# Mutations in a nanobody designed against a Polyphaga acylphosphatase-like protein

The target was acylphosphatase-1-like isoform X1 from Polyphaga, or possibly one domain of it.

Target sequence: MVNSKFCLLFVFLGLKLSENEKVSDMNSDDKLFSVKFEIYGRVQGVFFRKYTQSEATKLGVKGWCRNTDRDTVEGTLEGSKKRLNAMKHWLQTKGSPKSRIDRAVFQDEHEIEGFTFDGFTSRSTVLVSEFHRTNQLSHIFG

Starting nanobody (VHH): QVQLVESGGGLVQAGGSLRLSCAASGSIFIGNAMGWYRQAPGKQRELVAAITYSGRPYYADSVKGRFTLSRDNAKNTVYLQMNSLKPEDTAVYYCNVEGGDDYWGQGTQVTVSS

Predicted complex (target, then binder):
Amino acid sequence: MVNSKFCLLFVFLGLKLSENEKVSDMNSDDKLFSVKFEIYGRVQGVFFRKYTQSEATKLGVKGWCRNTDRDTVEGTLEGSKKRLNAMKHWLQTKGSPKSRIDRAVFQDEHEIEGFTFDGFTSRSTVLVSEFHRTNQLSHIFG
Amino acid sequence: QVQLVESGGGLVQAGGSLRLSCAASGSIFIGNAMGWYRQAPGKQRELVAAITYSGRPYYADSVKGRFTLSRDNAKNTVYLQMNSLKPEDTAVYYCNVEGGDDYWGQGTQVTVSS
Repeated sequence: MVNSKFCLLFVFLGLKLSENEKVSDMNSDDKLFSVKFEIYGRVQGVFFRKYTQSEATKLGVKGWCRNTDRDTVEGTLEGSKKRLNAMKHWLQTKGSPKSRIDRAVFQDEHEIEGFTFDGFTSRSTVLVSEFHRTNQLSHIFG
Repeated sequence: QVQLVESGGGLVQAGGSLRLSCAASGSIFIGNAMGWYRQAPGKQRELVAAITYSGRPYYADSVKGRFTLSRDNAKNTVYLQMNSLKPEDTAVYYCNVEGGDDYWGQGTQVTVSS
């Protein structure tokens, strides 16, 4: 089922908050935002989540991503507006080397008081086994 | 804890067939994309085929039409049916879960003689 409204939505959900250089907020403090995303295309089985985690970490964007039973990748991004815009651009245009991005949807962007995630996690059932396999007393986040 | 066991490799003449299996421990693999990769001596490991969460397969161009990837979620197993094998398909074949780069199994050797 194809709906032209879906196409229009994904462009505007994550966009156009180009605040005029934040003249009113201008100092070193960046407001933080949260946005949900879902990426359509050849995005499963091509290490898309791993590259998403790597890029998010590089940009200082926190959150998570996972594969869905719709054959998409979905997740949440947290960060300053500038960092989120960079991350959205990457999700829309680049992805992992073997991926093909057909459509990116961003929804529910809103200001948050602080980060709710500790870094960026690629969620899968393998994460539990990685923690177990290391057998470390220190948590992998330490 | 999570283990990936590849099997089904062997020596086969060109034009022949083999069926590779990858059995994963635990139910944590059922909800993930799974892939088959191969590495010939002196070459980088390359994606051969992947199958999505919902069971939709993708193939490298070099194997399209010859290989078929399927999954059996009840058995935590993926299968790679390899037909019309060519000497260029000679490699160690590895199974892995997407995003689990640290969980490579031993692999299974496939050797295709001319």

The site centred on the target's Gln44–Phe47 loop and the helix after it, which carries Arg49 and Lys50. Around them lay Arg42, the Asn67–Asp71 segment and the Ser122–Val126 stretch. Numbering is sequential along each chain and follows no antibody scheme.

All structures and effects described here were computed, not measured. Each candidate was made from, and compared with, the best design up to that point, called the parent. Mutations always refer to the binder.

## CDR3 and the central loop

The CDR3 mutation N96I was predicted to be harmful. The binder's Asn96 had made no stable contact with the target, and with isoleucine there the complex could not be modelled reliably. The contacts did not explain this result, and the starting design remained the parent.

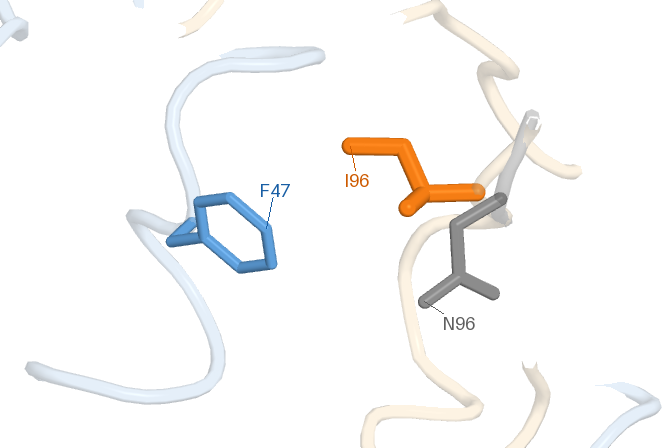
N96I overlaid on the parent's pose near target Phe47, with the old side chain gray, the new one orange and target residues blue. Each close-up shows one of several predicted models, with close polar atoms joined by dashes; a bond that most other predictions lack is treated as absent in the text.

Predicted affinity was higher with E98D and G99Y together. The binder's Glu98 had hydrogen-bonded to the backbone of target Gly45, Phe47 and Phe48 and formed a salt bridge with Arg49. The shorter Asp98 kept the bonds to Gly45 and Phe47 but lost the salt bridge, while Tyr99, like the glycine before it, only grazed target Arg49. Acylphosphatases cradle phosphate with this loop's backbone amides, so a carboxylate plausibly suited it, although the contacts did not account for the gain. Both mutations were carried forward.

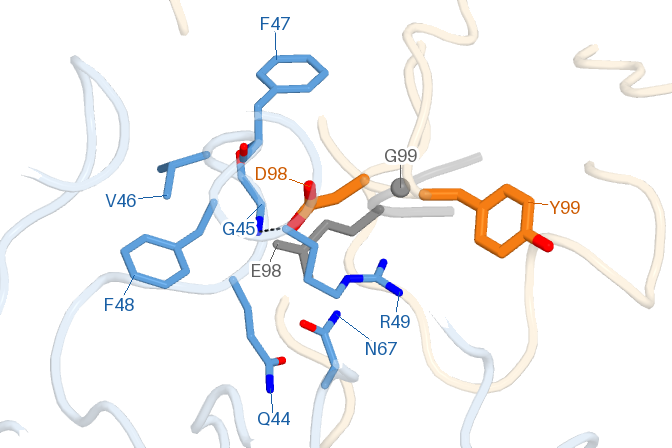
E98D and G99Y beside target Gln44–Arg49 and Asn67.

## Contacts across CDR2 and CDR3

Y53T, in CDR2, was predicted to be harmless, though it offered no advantage and was not kept. The binder's Tyr53 had rested against target Asn67, Thr68, Asp69 and Thr125. Threonine gave up that packing, retained the backbone hydrogen bond to target Gln44, and added hydrogen bonds to Gln44 and the Thr68 backbone. These polar contacts may have compensated for the missing ring.

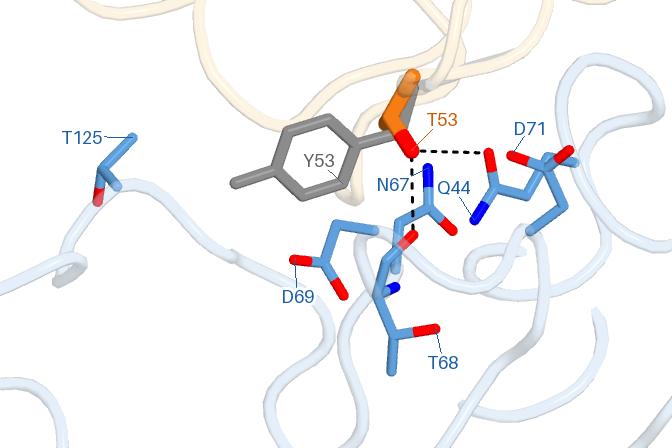
Y53T among target Gln44, Asn67–Asp69, Asp71 and Thr125.

Combining S54N with D98W gave much lower predicted affinity, and no dependable pose emerged. In the parent, binder Ser54 hydrogen-bonded to target Asp71, and Asp98 bonded to the central loop. Tryptophan is bulky and cannot accept hydrogen bonds as a carboxylate does, making it a likely cause, but the two effects were not separated.

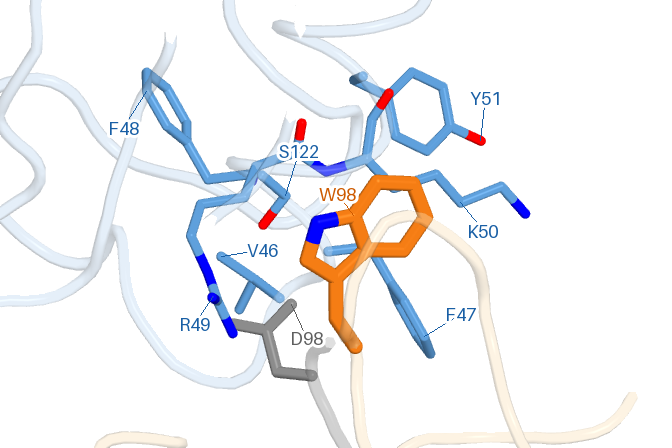
D98W overlaid on the parent's pose, with target Val46–Tyr51 and Ser122.

The candidate carrying N96I and D102E was predicted to have much higher affinity and became the parent. Binder residue 96, which by now lay against target Phe47, kept that contact as isoleucine. Glu102 preserved the aspartate's salt bridge to target Lys50 and, being one methylene longer, also reached Phe47. Elsewhere, binder Asp98 gained contact with Phe47 and a salt bridge to Arg49, and framework Leu47 met target Arg42, while binder Tyr53 and Tyr58 lost contact with Thr125 and Val46, respectively. Fuller burial of the Phe47 ring may explain the gain. Neither mutation could be credited alone, but the earlier result for N96I suggested that its effect depended on its neighbours.

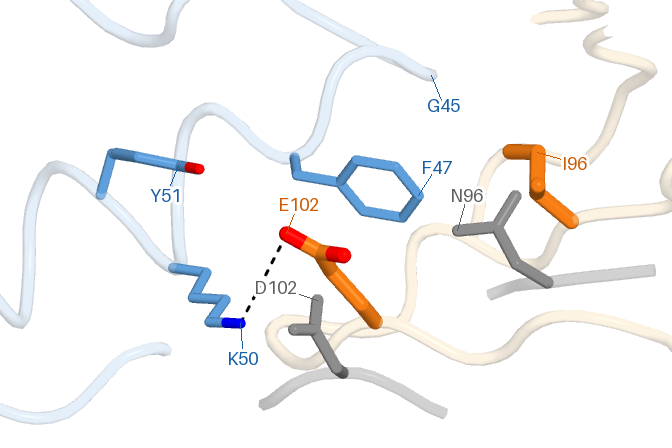
D102E and N96I around target Gly45, Phe47, Lys50 and Tyr51.

Y53Q with Y99H was predicted to be very harmful. The pair replaced binder Tyr53, which lay along target Asn67–Asp69, and Tyr99, which now touched target Ser124 and bonded to it through the backbone. No credible complex was obtained. Since threonine had been tolerated at position 53, loss of that ring alone seemed an insufficient explanation.

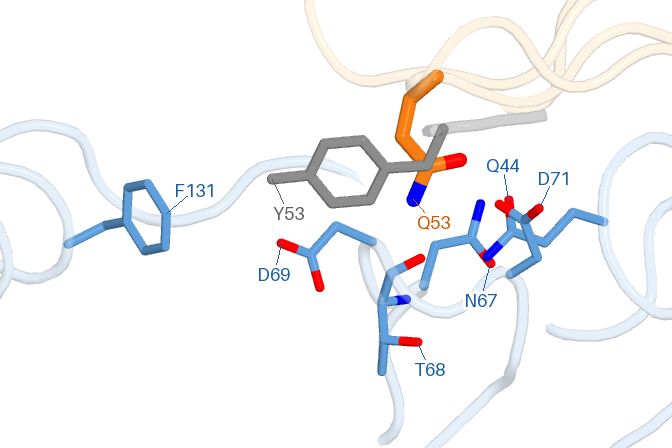
Y53Q overlaid on the parent's pose, near target Gln44, Asn67–Asp69 and Asp71.

Predicted affinity also fell steeply with Y58N and E102S, which left the binding mode uncertain. The binder's Tyr58 had leaned on target Arg42, and Glu102 had engaged Phe47 and Lys50. Small neutral replacements probably weakened both sides of the interface at once.

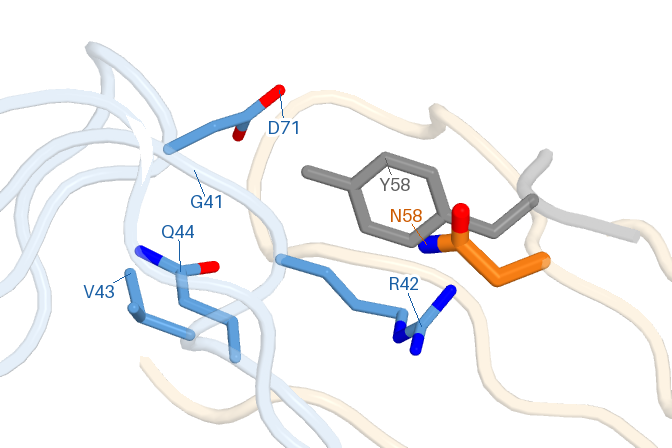
Y58N beside target Gly41–Gln44 and Asp71.

## CDR2 and the Asp71 edge

For S54G with Y58I, predicted affinity was lower. Glycine at binder position 54 lost both hydrogen bonds to target Asp71 and merely brushed that region. Ile58 still touched target Arg42, though it lacked a flat ring to set against the arginine. Either change could have contributed.

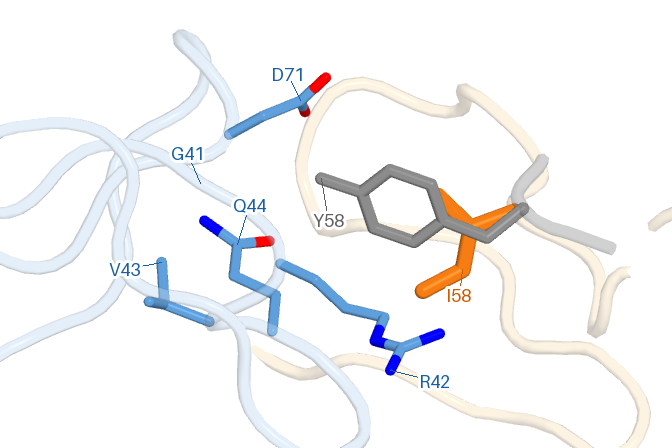
Y58I with target Gly41–Gln44 and Asp71.

The pairing of F29N and S54N was predicted to be strongly harmful, and the nanobody could not be placed with confidence. Its CDR1 residue Phe29 had only skimmed target Ser124 and Thr125, whereas Ser54 had bonded directly to Asp71. Asparagine may have fitted that acid less well than a compact hydroxyl, although Phe29 could also have supported the shape of CDR1.

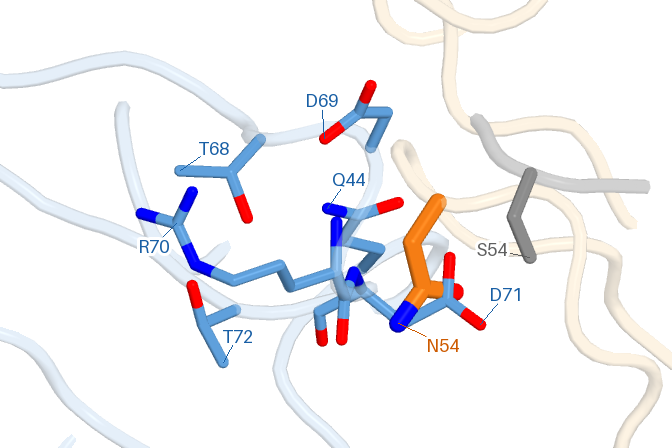
S54N overlaid on the parent's pose, near target Gln44 and Thr68–Thr72.

On its own, T52S lowered predicted affinity. Binder Ser52 kept the hydrogen bond to target Asp71 and the contact with Gln44 but no longer packed against Asp71. Binder Ser54 also lost its backbone bond to that aspartate, while Arg56 came into contact with it. The threonine's methyl group thus appeared to help seat CDR2 against the acid.

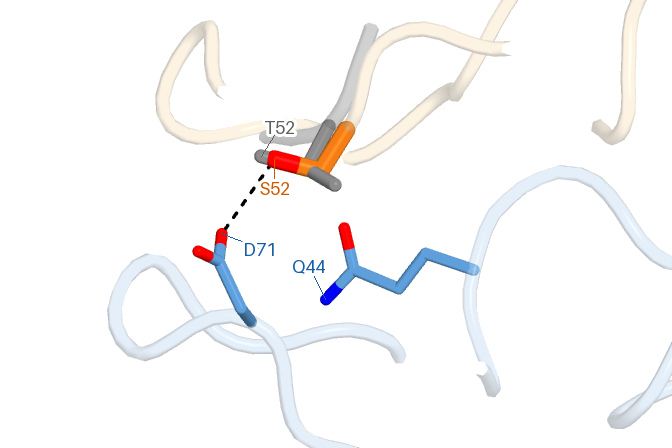
T52S next to target Gln44 and Asp71.

## CDR3 and the Ser122–Val126 stretch

A candidate with S54K and G100Y was predicted to bind with lower affinity. Binder Lys54 touched target Asp69 without forming a salt bridge, and the bonds to Asp71 disappeared. Tyr100 reached target Ser122, where glycine had made only glancing contact. A few contacts appeared elsewhere, including binder Tyr37 with target Lys98, but Asp98 of the binder lost its salt bridge to Arg49, and Gly31 its bond to Asn67. The larger side chains may have shifted the nanobody.

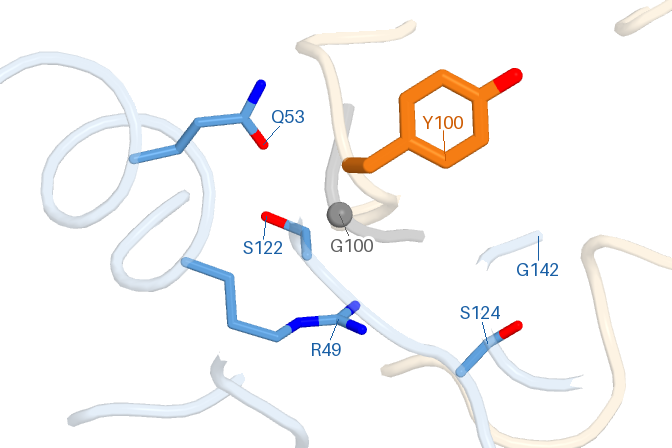
G100Y near target Arg49, Gln53, Ser122 and Ser124.

Y58L together with G100E was predicted to be harmful. The binder's Leu58 maintained contact with target Arg42. Glu100 settled against target Ser124 and formed no salt bridge with nearby Arg49 or Lys50. The added charge thus had no evident partner, and losing either the ring or the glycine's flexibility may have been costly.

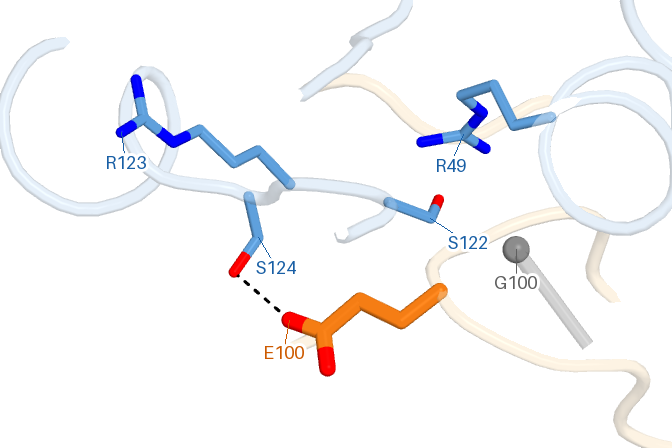
G100E beside target Arg49 and Ser122–Ser124.

## CDR3 and the Phe47–Lys50 face

Predicted affinity dropped sharply when E102K was combined with Y103K, and no reliable pose was found. Binder Glu102 had paired with target Lys50, whereas Tyr103 had hardly touched Phe47. Two new positive charges facing a basic helix probably replaced attraction with repulsion.

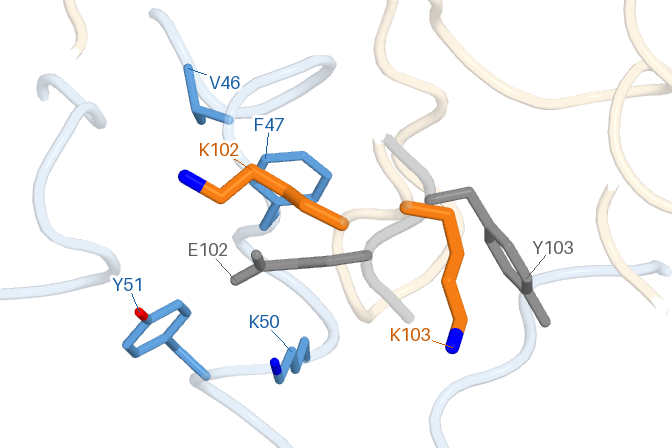
E102K and Y103K overlaid on the parent's pose, with target Val46, Phe47, Lys50 and Tyr51.

F29H with E102K was likewise predicted to be very harmful, again without a trustworthy complex. Binder Phe29 had been marginal to the interface, near target Ser124 and Thr125. The charge reversal opposite target Lys50, shared with the previous candidate, was the likelier cause, though it was never tested alone.

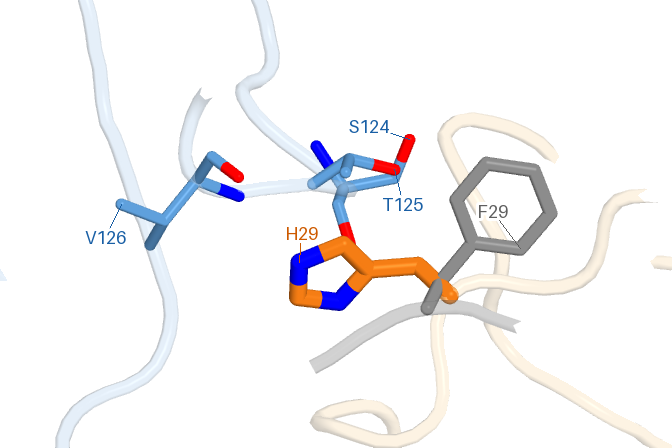
F29H overlaid on the parent's pose, near target Ser124–Val126.

## The rim and centre of the site

Y99G, which restored the starting residue, was predicted to be helpful and was carried forward. The binder lost its packing and backbone bond with target Ser124, and Gly99 made only faint contact with Arg49. Glycine may have let CDR3 bend more comfortably beside Asp98. The result also hinted that E98D had supplied the earlier gain, although the surrounding sequence had since changed.

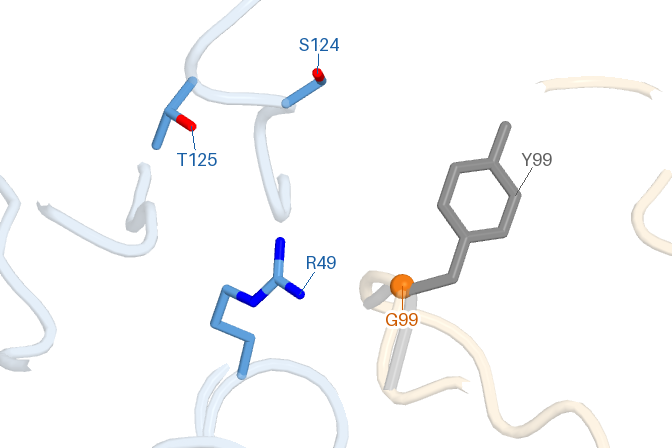
Y99G with target Arg49, Ser124 and Thr125.

With Y53E, predicted affinity was far lower and the pose became unreliable. The binder's Tyr53 had covered target Asn67–Asp69 and Thr125. Glutamate would bring a negative charge close to target Asp69 and Asp71, a repulsion that the tolerated threonine avoided. Given the result for the glutamine-containing candidate, a long, flexible polar side chain may also have fitted poorly.

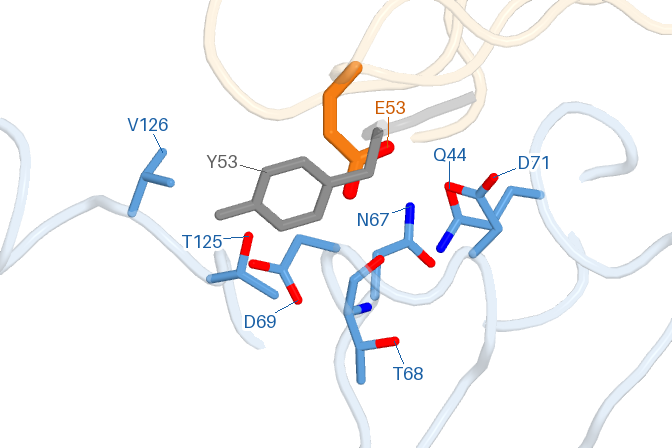
Y53E overlaid on the parent's pose, among target Gln44, Asn67–Asp69, Asp71, Thr125 and Val126.

The combination of I30S and E102Q was predicted to be severely harmful, yielding no convincing complex. In CDR1, Ile30 had made a hydrophobic contact with target Val126 that serine would struggle to replace. Glutamine at binder position 102 preserved the length but removed the charge that paired with target Lys50. Both losses were plausible causes.

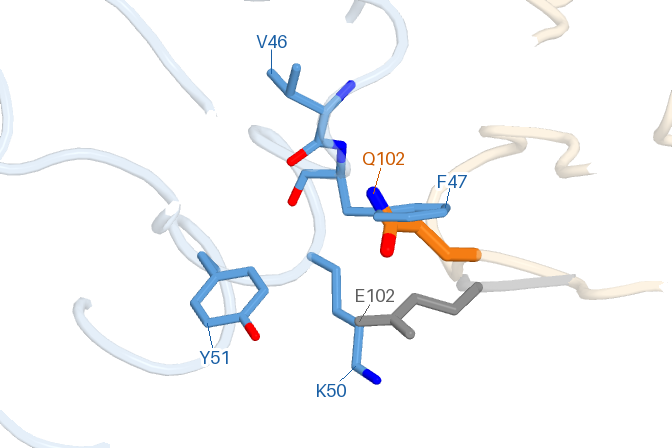
E102Q overlaid on the parent's pose, beside target Val46, Phe47, Lys50 and Tyr51.

D98S alone greatly reduced predicted affinity and left no well-defined pose. The binder's Asp98 had hydrogen-bonded to the backbone of target Gly45, Val46 and Phe47 and formed a salt bridge with Arg49. A single neutral hydroxyl probably could not sustain this network. Aspartate and glutamate had both supported a modelled complex, pointing to the carboxylate as the important feature.

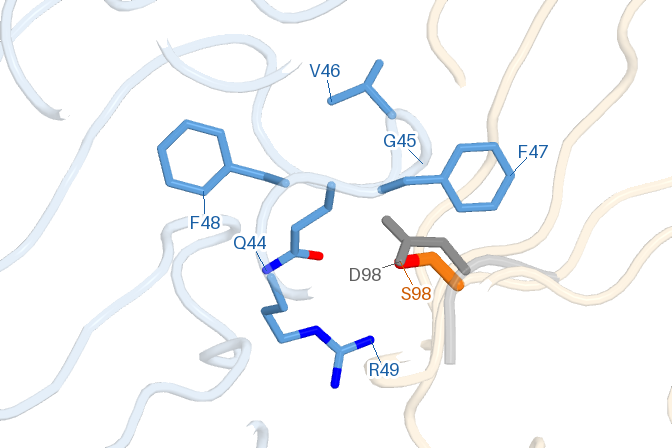
D98S overlaid on the parent's pose, within target Gln44–Arg49.

## The interface as a whole

The best design was the Y99G candidate, which differed from the start by N96I, E98D and D102E. Its predicted affinity was much higher than that of the starting nanobody, and its interface was modelled with confidence.

Final sequence: QVQLVESGGGLVQAGGSLRLSCAASGSIFIGNAMGWYRQAPGKQRELVAAITYSGRPYYADSVKGRFTLSRDNAKNTVYLQMNSLKPEDTAVYYCIVDGGDEYWGQGTQVTVSS

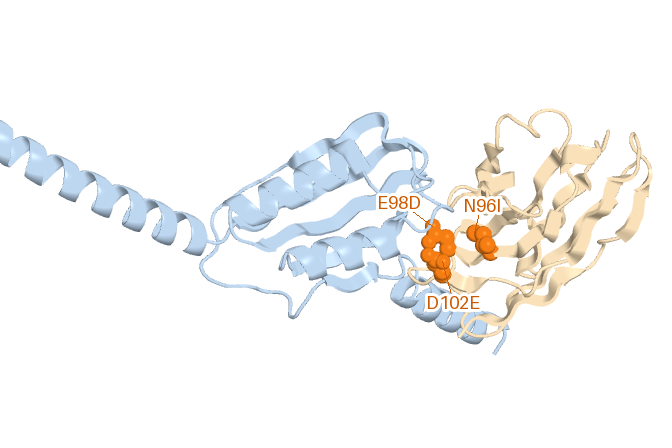
The final complex, with the target pale blue, the binder pale orange and side chains that differ from the start shown as orange spheres.

The predictions favored two acids in CDR3: aspartate at binder position 98, facing the target's Gly45–Phe47 backbone and Arg49, and glutamate at 102, reaching Lys50. They also favored enclosing target Phe47, with binder Ile96 and Glu102 joining framework Tyr37 and Trp104. Glycine was preferred to tyrosine at 99, and neither candidate that replaced Gly100 improved on its parent.

In CDR2, the predictions favored the hydroxyls of Thr52 and Ser54 against target Asp71, tyrosine or threonine at 53, and Tyr58 against target Arg42. The evidence for binder positions 54, 58, 96, 100 and 102 came wholly or mostly from paired mutations and was correspondingly less certain. The changes to avoid, by these predictions, were removing or reversing either CDR3 charge, placing an acid at 53, trimming Thr52 to serine, and adding bulk at the tip of CDR3.